# Minibinder variants against the sulfurtransferase subunit TusB

Target, TusB from Idiomarina: MSKNYAVIQLSAELECARSALDLVLSLASLDQSVQLIMLDNAWMSLQSELHKRYGLLELLDVDPVLIASASEPALEDGDIEFQWIAKRDVNALLADYAEVITCN

Starting binder, 75 residues: MDVFEVVEEKVDEAETKEEKKVVVEAFKQFVKRLLEELARNEGFTFEAILKKIRENGGKFKKEVNEPLKEHRAQN

Backbone model:
Amino acid sequence: MSKNYAVIQLSAELECARSALDLVLSLASLDQSVQLIMLDNAWMSLQSELHKRYGLLELLDVDPVLIASASEPALEDGDIEFQWIAKRDVNALLADYAEVITCN
Amino acid sequence: MDVFEVVEEKVDEAETKEEKKVVVEAFKQFVKRLLEELARNEGFTFEAILKKIRENGGKFKKEVNEPLKEHRAQN
Repeated sequence: MSKNYAVIQLSAELECARSALDLVLSLASLDQSVQLIMLDNAWMSLQSELHKRYGLLELLDVDPVLIASASEPALEDGDIEFQWIAKRDVNALLADYAEVITCN
Repeated sequence: MDVFEVVEEKVDEAETKEEKKVVVEAFKQFVKRLLEELARNEGFTFEAILKKIRENGGKFKKEVNEPLKEHRAQN
């Protein structure tokens, strides 16, 4: 089942992470189906000062964040749900979205 | 203060799950109005949307109070 949008976060830098998250929240507020995808080390923003804002994803019924990296992230379970996919599989996944937006 | 910071604040202040939903619905309606304004004025981009959201926190903070007061008065 495809979603309308995939938003790709390329890094854990605060402004990159904030832009990706704010875009996802904006699309979800429009009732668009959206997936937040974090490439490589971008997942580290889940441990940043944005952690409360990530909590809004659940309130807006956004699916868990998808971490696409070479190996499972060294991230303990917390308040923010996530799923992992091997980075080699991400291109096949992206073919299923109507639009892919990259934040850098 | 941007719109998302106001949402965070009002969700933290909410005493019930129903109050959190009121805040979320008010946020959704607010964003829809901003997008309608952007569509009328050209230049519809996600960057423009994010700028509007970041600039209009004060307006949203005033607007979200009314539905919260109405909900609390009924419960």

The site is mostly helical. Target leucines L23, L25, L27, L30, L56, L59 and L60 supply a nonpolar surface, accompanied by acidic D22 and D31 and basic R18, K52 and R53. Binder helix 1 runs past target R53 and L56, helix 2 covers target S29 to D31, and helix 3 lies against target L23.

All structures and outcomes here are computed predictions, and none has been tested by experiment. Each step is compared with the baseline, the best design so far. Target residues are labelled as such; all others belong to the binder.

## Contacts along the three helices

Step 1. It would seem that V11M/L35M leaves predicted affinity where it was. M11 rests on target L59 and M35 on target L30, as their predecessors do, so methionine appears to be an adequate nonpolar substitute. The starting design remains the baseline.

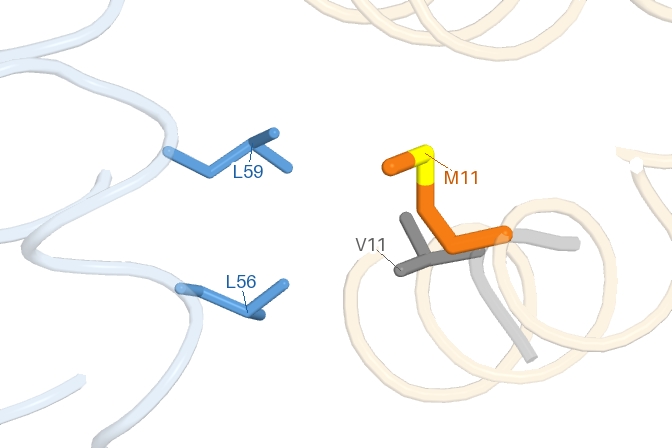
V11M beside target L56 and L59, with the old side chain in gray, the new one in orange and target residues in blue. Each close-up shows one of several predicted models, with close polar atoms joined by dashes; the description keeps to bonds found in a majority of the models.

Step 2. K32R/I53K is a predicted loss for binding. R32 keeps the salt bridge to target D31, and K53 hydrogen-bonds to target S26, which I53 only grazes. However, R54 loses its salt bridge to target D22, possibly a greater cost than the new bond repays.

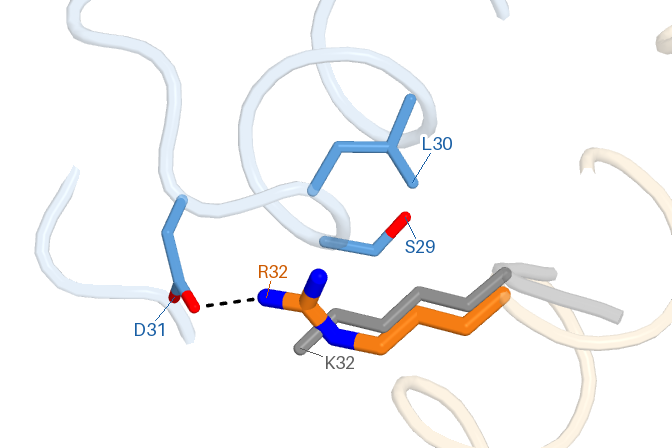
K32R with target S29, L30 and D31.

Step 3. Introducing F4D/K20A/L50Y keeps the modelled affinity about level, and the baseline stays. D4 still meets target D22 and L25, but leaves target R53 and puts two negative charges close together. A20 gives up a faint contact with target L59, and Y50 trades target D22 and L23 for target S19. A new salt bridge from D2 to target R18 may help offset the repulsion.

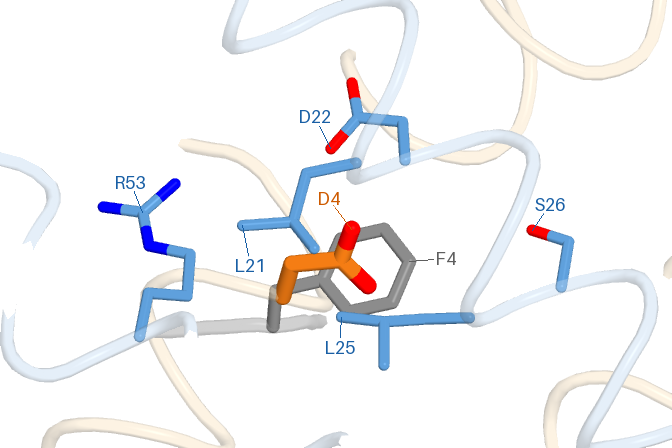
F4D among target D22, L25, S26 and R53.

Step 4. The V7M/I49L variant is predicted to bind far more avidly than the baseline. M7 lies against target L56, as V7 does, while L49 just reaches target L30 from a position that had no stable contact. The longer, flexible methionine may fit the leucine surface better, but the contacts hardly explain so large a gain, and neither mutation is tested alone. Both are carried forward.

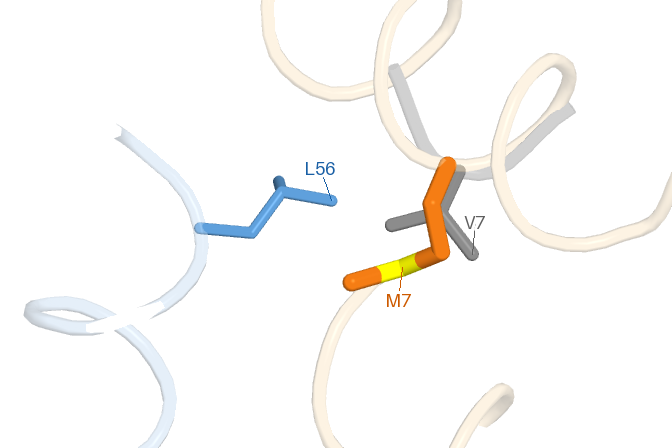
V7M next to target L56.

## Around target D31 and R53

Step 5. Swapped into the baseline, E8D/K28H severely impairs computed binding. The shorter D8 retains the salt bridge to target R53, although D2 loses its own. K28 lays its long stem across target S29 and L60 and pairs its charge with target D31. H28 keeps only target S29, adding a hydrogen bond to its backbone. A short, mostly neutral histidine probably cannot do both of lysine's jobs.

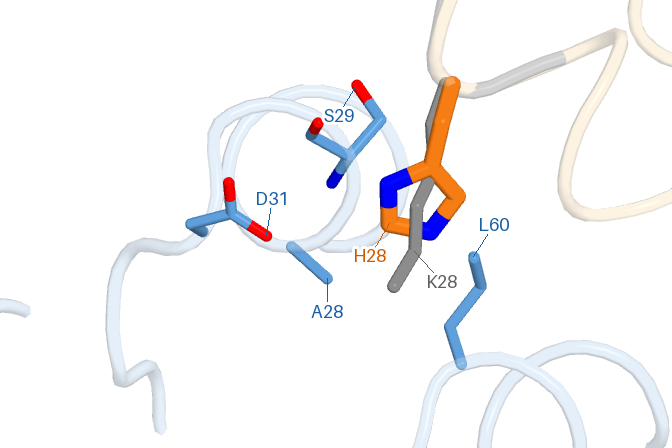
K28H with target A28, S29, D31 and L60.

Step 6. E5W/V24Y/K32R would seem to leave predicted affinity much lower. W5, like E5, only brushes target R53. Y24 settles onto target L59 and L60, which valine scarcely reaches, and R32 adds contact with target L30 while still pairing with target D31. Meanwhile V11 comes off target L59 and K28 off target L60, suggesting that the tyrosine displaces its neighbours.

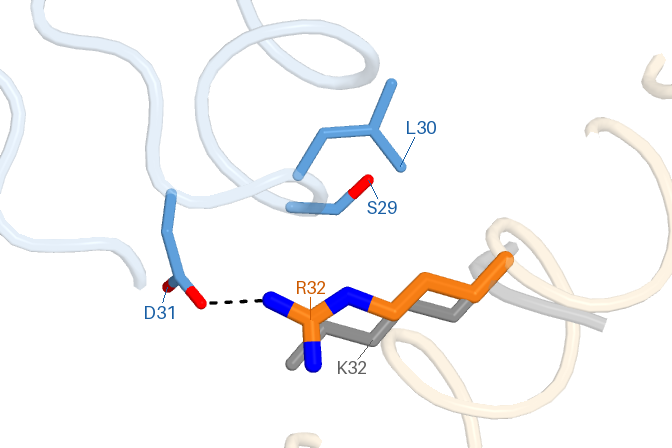
K32R beside target S29, L30 and D31.

Step 7. K20L/K28H/R54M is a large loss for predicted binding. The variant cannot be placed reliably on the target, so its contacts are unknown. Three positive charges disappear, including those pairing K28 with target D31 and R54 with target D22, which is a plausible cause.

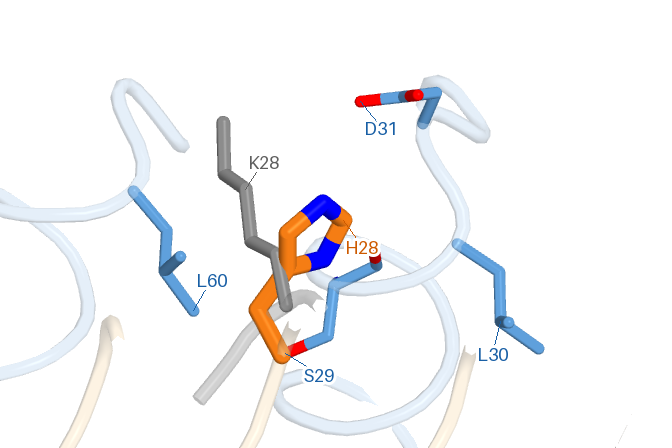
K28H with target S29, L30, D31 and L60.

Step 8. Introducing F4W/K32Q sharply lowers the expected affinity. W4 keeps the phenylalanine's partners, adds target S26 and hydrogen-bonds to target D22. Neutral Q32 loses the salt bridge to target D31 and only skims target L30. The missing charge pair may outweigh the added contacts, though the larger ring could carry its own cost.

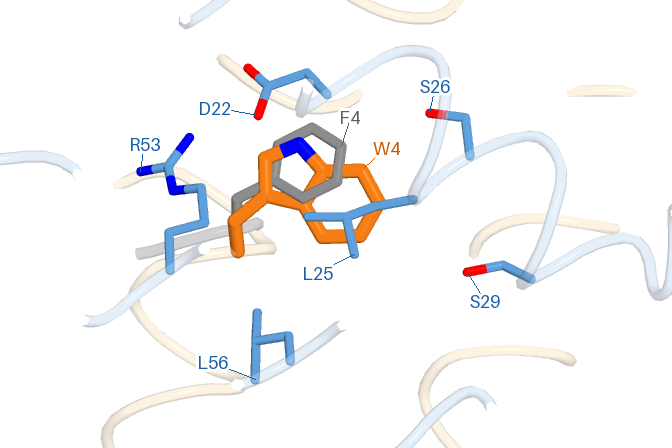
F4W among target D22, L25, S26 and R53.

## Helix 3 and the target's leucine surface

Step 9. The L50S/I53S variant is expected to bind more avidly than the baseline. L50 sits on target D22 and L23 and I53 grazes target S26, whereas neither serine holds a lasting contact. Elsewhere V31 and L35 now reach target S26 and F46 reaches target S19, while some other contacts lapse. Smaller side chains may let the helices settle differently. Both serines enter the baseline.

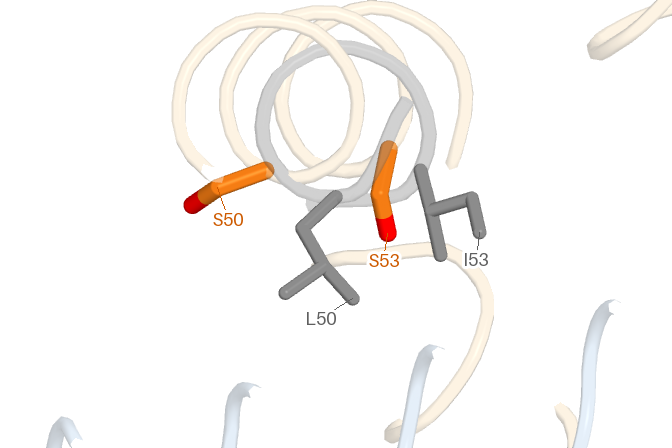
L50S/I53S, with the old binder laid onto the new pose and no target residue near enough to be drawn.

Step 10. Placed in this baseline, D2L/V24M greatly impairs modelled binding. Beforehand, D2 sits near the like-charged target D22 and V24 rests on target L59. The variant has no dependable binding geometry, so contacts cannot explain the loss.

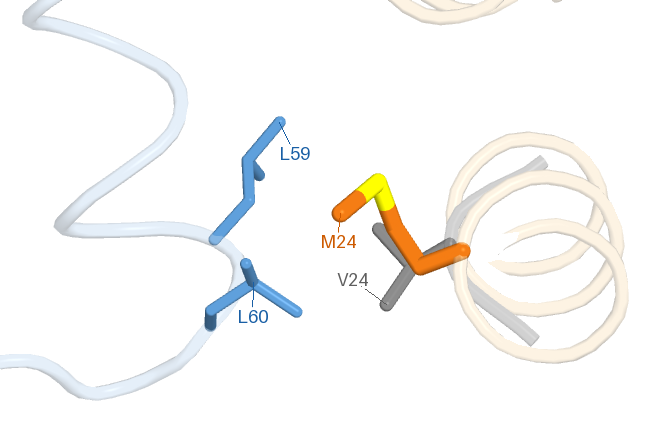
V24M with target L59 and L60.

Step 11. It would seem that E8W/K28L/F46Q leaves computed affinity far lower. W8 spreads over target L25, R53 and L56, and L28 stays on target S29 and L60, but their positions' salt bridges to target R53 and D31 are gone. Q46 offers a hydrogen bond to target S19 in place of a ring nestled against target S19, L23, I101 and C103. Any of these losses could contribute.

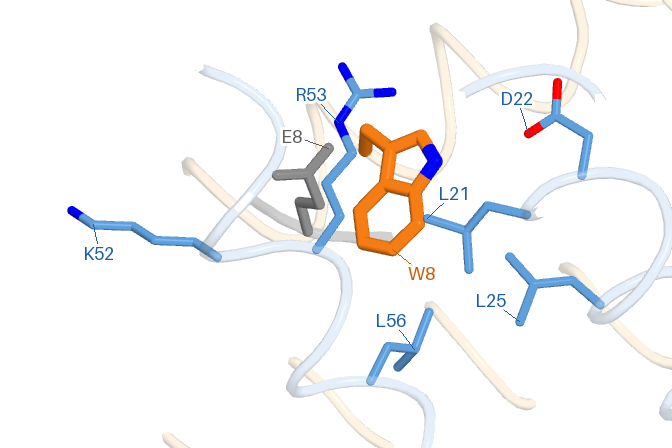
E8W among target L25, K52, R53 and L56.

Step 12. F4N/K32L is a heavy predicted loss for binding. N4 keeps the ring's partners and hydrogen-bonds to target D22, though it has much less nonpolar surface to bury. L32 preserves contact with target L30 but cannot pair with target D31. As in step 8, positions 4 and 32 change together, so their effects cannot be separated.

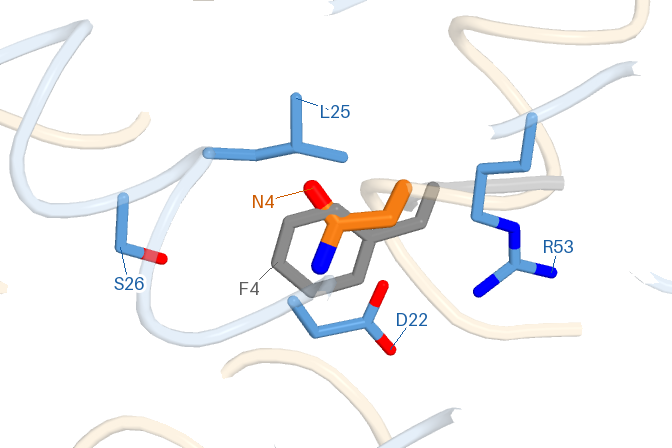
F4N with target D22, L25, S26 and R53.

Step 13. Introducing E8Y/V24F/F46H lowers modelled affinity steeply. Y8 lies on target R53 and L56 without a salt bridge, and H46 lets go of target L23 and I101. F24 extends from target L59 to L60, while V11 and F27 lose their contacts with those leucines. This echoes the apparent crowding in step 6.

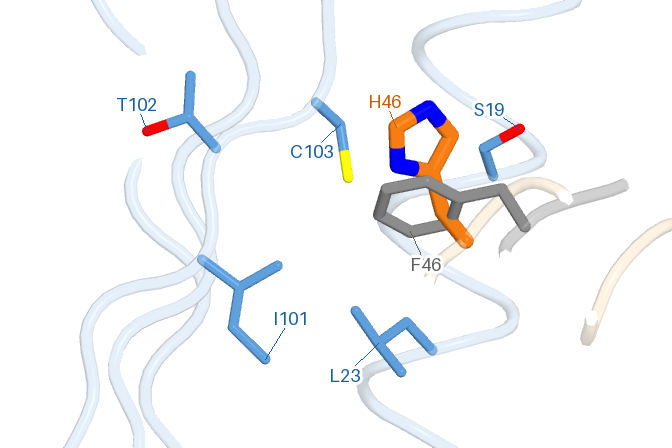
F46H beside target S19, L23, I101 and C103.

Step 14. The K32M/L35S variant is predicted to bind far less avidly than the baseline. M32 keeps target L30 but forfeits the salt bridge to target D31. S35 leaves target S26 and hardly reaches target L30, and the binder shifts on the site. Losing a charge pair and the adjacent nonpolar contact together may loosen helix 2.

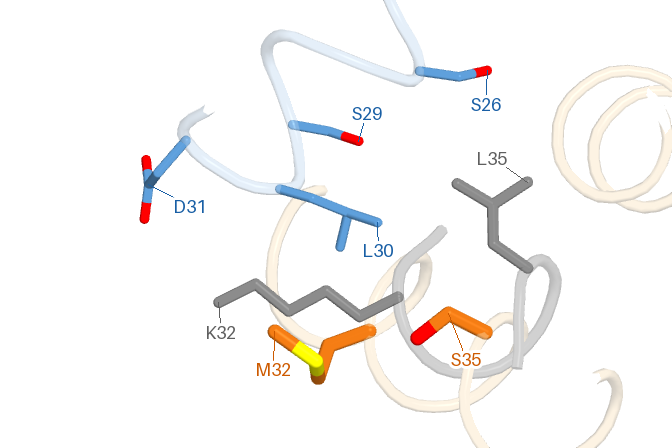
K32M/L35S with target S26, S29, L30 and D31.

## The binder's phenylalanines and their surroundings

Step 15. Swapped into the baseline, F4E/K28H/F46R strongly impairs predicted binding. No trustworthy placement emerges. Judging from the old contacts, the mutations would put an acid near target D22, remove a partner of target D31 and bring a charge against nonpolar target L23 and I101.

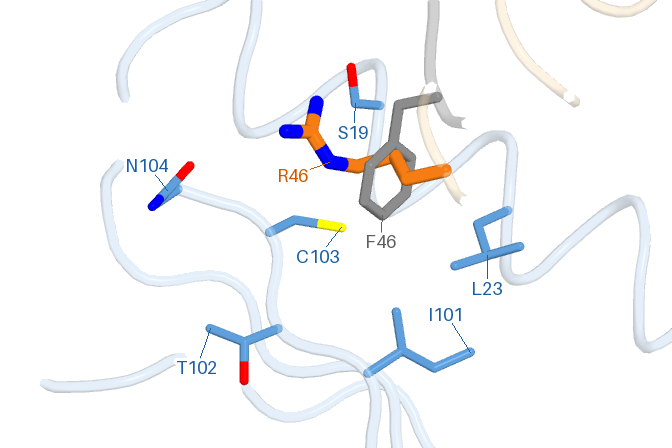
F46R with target S19, L23, I101 and C103.

Step 16. D12Q/F46H would seem to leave expected affinity lower. Position 12 only grazes target K52 with either side chain. H46 retains a faint touch on target S19 and loses target L23, I101 and C103. The contacts point to the smaller, more polar ring as the likelier cause, although it is not tested alone.

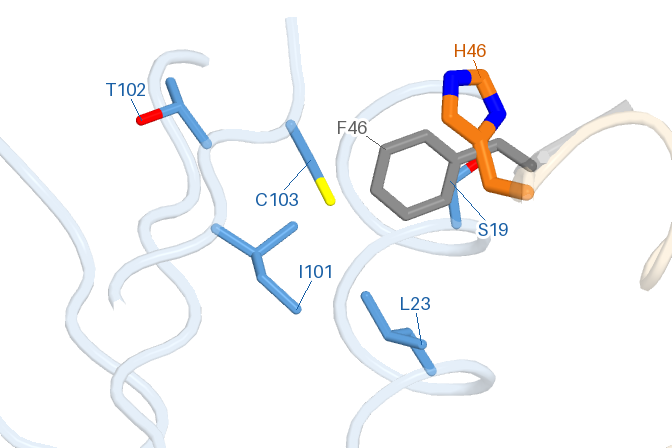
F46H near target S19, L23, I101 and C103.

Step 17. F4Y/D12E/K32N is a loss for computed binding. Y4 keeps the ring's contacts and adds a hydrogen bond to target S26, and the longer E12 forms a salt bridge with target K52. N32 stays on target L30 but exchanges the bridge to target D31 for a hydrogen bond to the backbone of target S29. The new polar contacts apparently do not compensate.

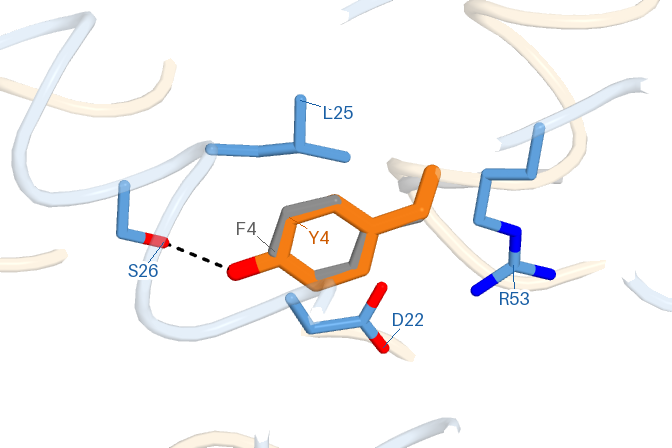
F4Y among target D22, L25, S26 and R53.

Step 18. The F27T/L35A/S50L variant is predicted to bind more avidly than the baseline. T27 gives up target L60 and only brushes target S29, while A35 keeps target L30 but leaves target S26. The restored L50 again covers target D22 and L23. Elsewhere M7 extends to target L60 and F4 to target S26. Since leucine left position 50 in another favourable step, its value may depend on the surrounding side chains. All three mutations are carried forward.

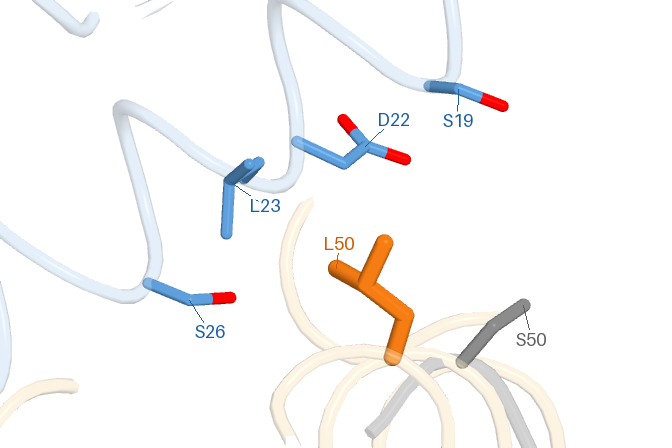
S50L with target S19, D22, L23 and S26, the old binder laid onto the new pose.

Step 19. Added to this baseline, M7F/F46L does not appreciably alter predicted binding and is not kept. F7 covers target L56 and L60, as methionine does. L46 holds target L23 and L27 but loses target Y5 and I101. New contacts from V11, V24 and L49 to target leucines may make up the difference.

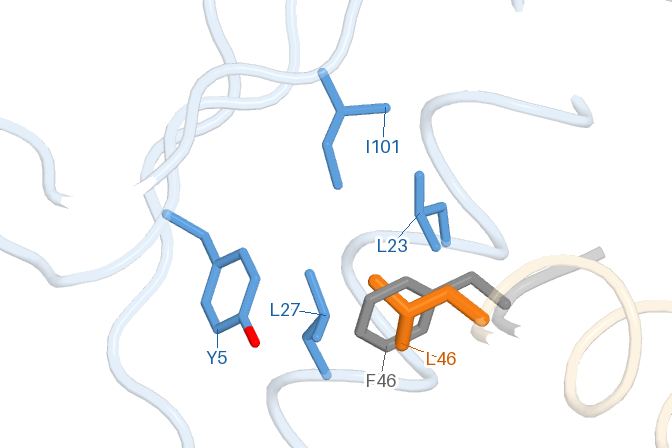
F46L with target Y5, L23, L27 and I101.

## The interface as a whole

The best design comes from step 18. It carries V7M/F27T/L35A/I49L/I53S, has a confidently modelled interface and is predicted to bind far better than the start.

Final binder: MDVFEVMEEKVDEAETKEEKKVVVEATKQFVKRLAEELARNEGFTFEALLKKSRENGGKFKKEVNEPLKEHRAQN

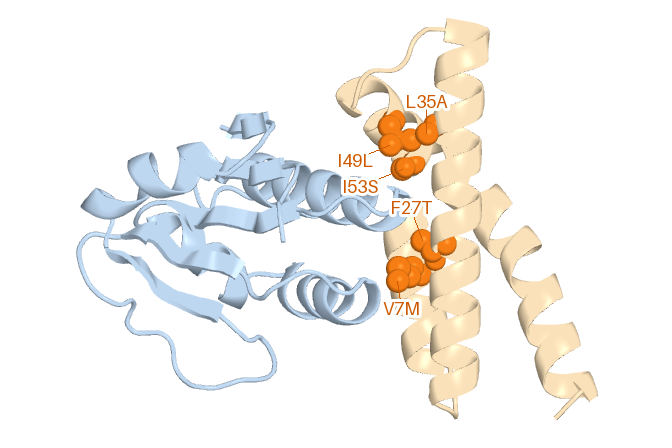
The final complex, with the target in pale blue, the binder in pale orange and side chains that differ from the start as orange spheres.

The predictions favor nonpolar side chains over the target's leucines: methionine or phenylalanine at 7 for target L56 and L60, valine or methionine at 11 for target L59, and phenylalanine or leucine at 46 for target L23 and L27. In the best design, V31 and a small A35 cover target L30, and L50 meets target L23. F4 lies on target L25, although one variant with aspartate there holds level.

They also favor long charged side chains that can both pack and form salt bridges: lysines at 28 and 32 for target D31, and glutamate at 8 beside target K52 and R53. Every variant that replaces one of these ranks lower, even with arginine at 32 or aspartate at 8.

Because mutations always come in groups, each preference is an inference. On that footing, the predictions argue against polar or charged residues at 46, larger side chains than valine at 24, and giving up a salt bridge to target D31 for extra hydrogen bonds or bulk.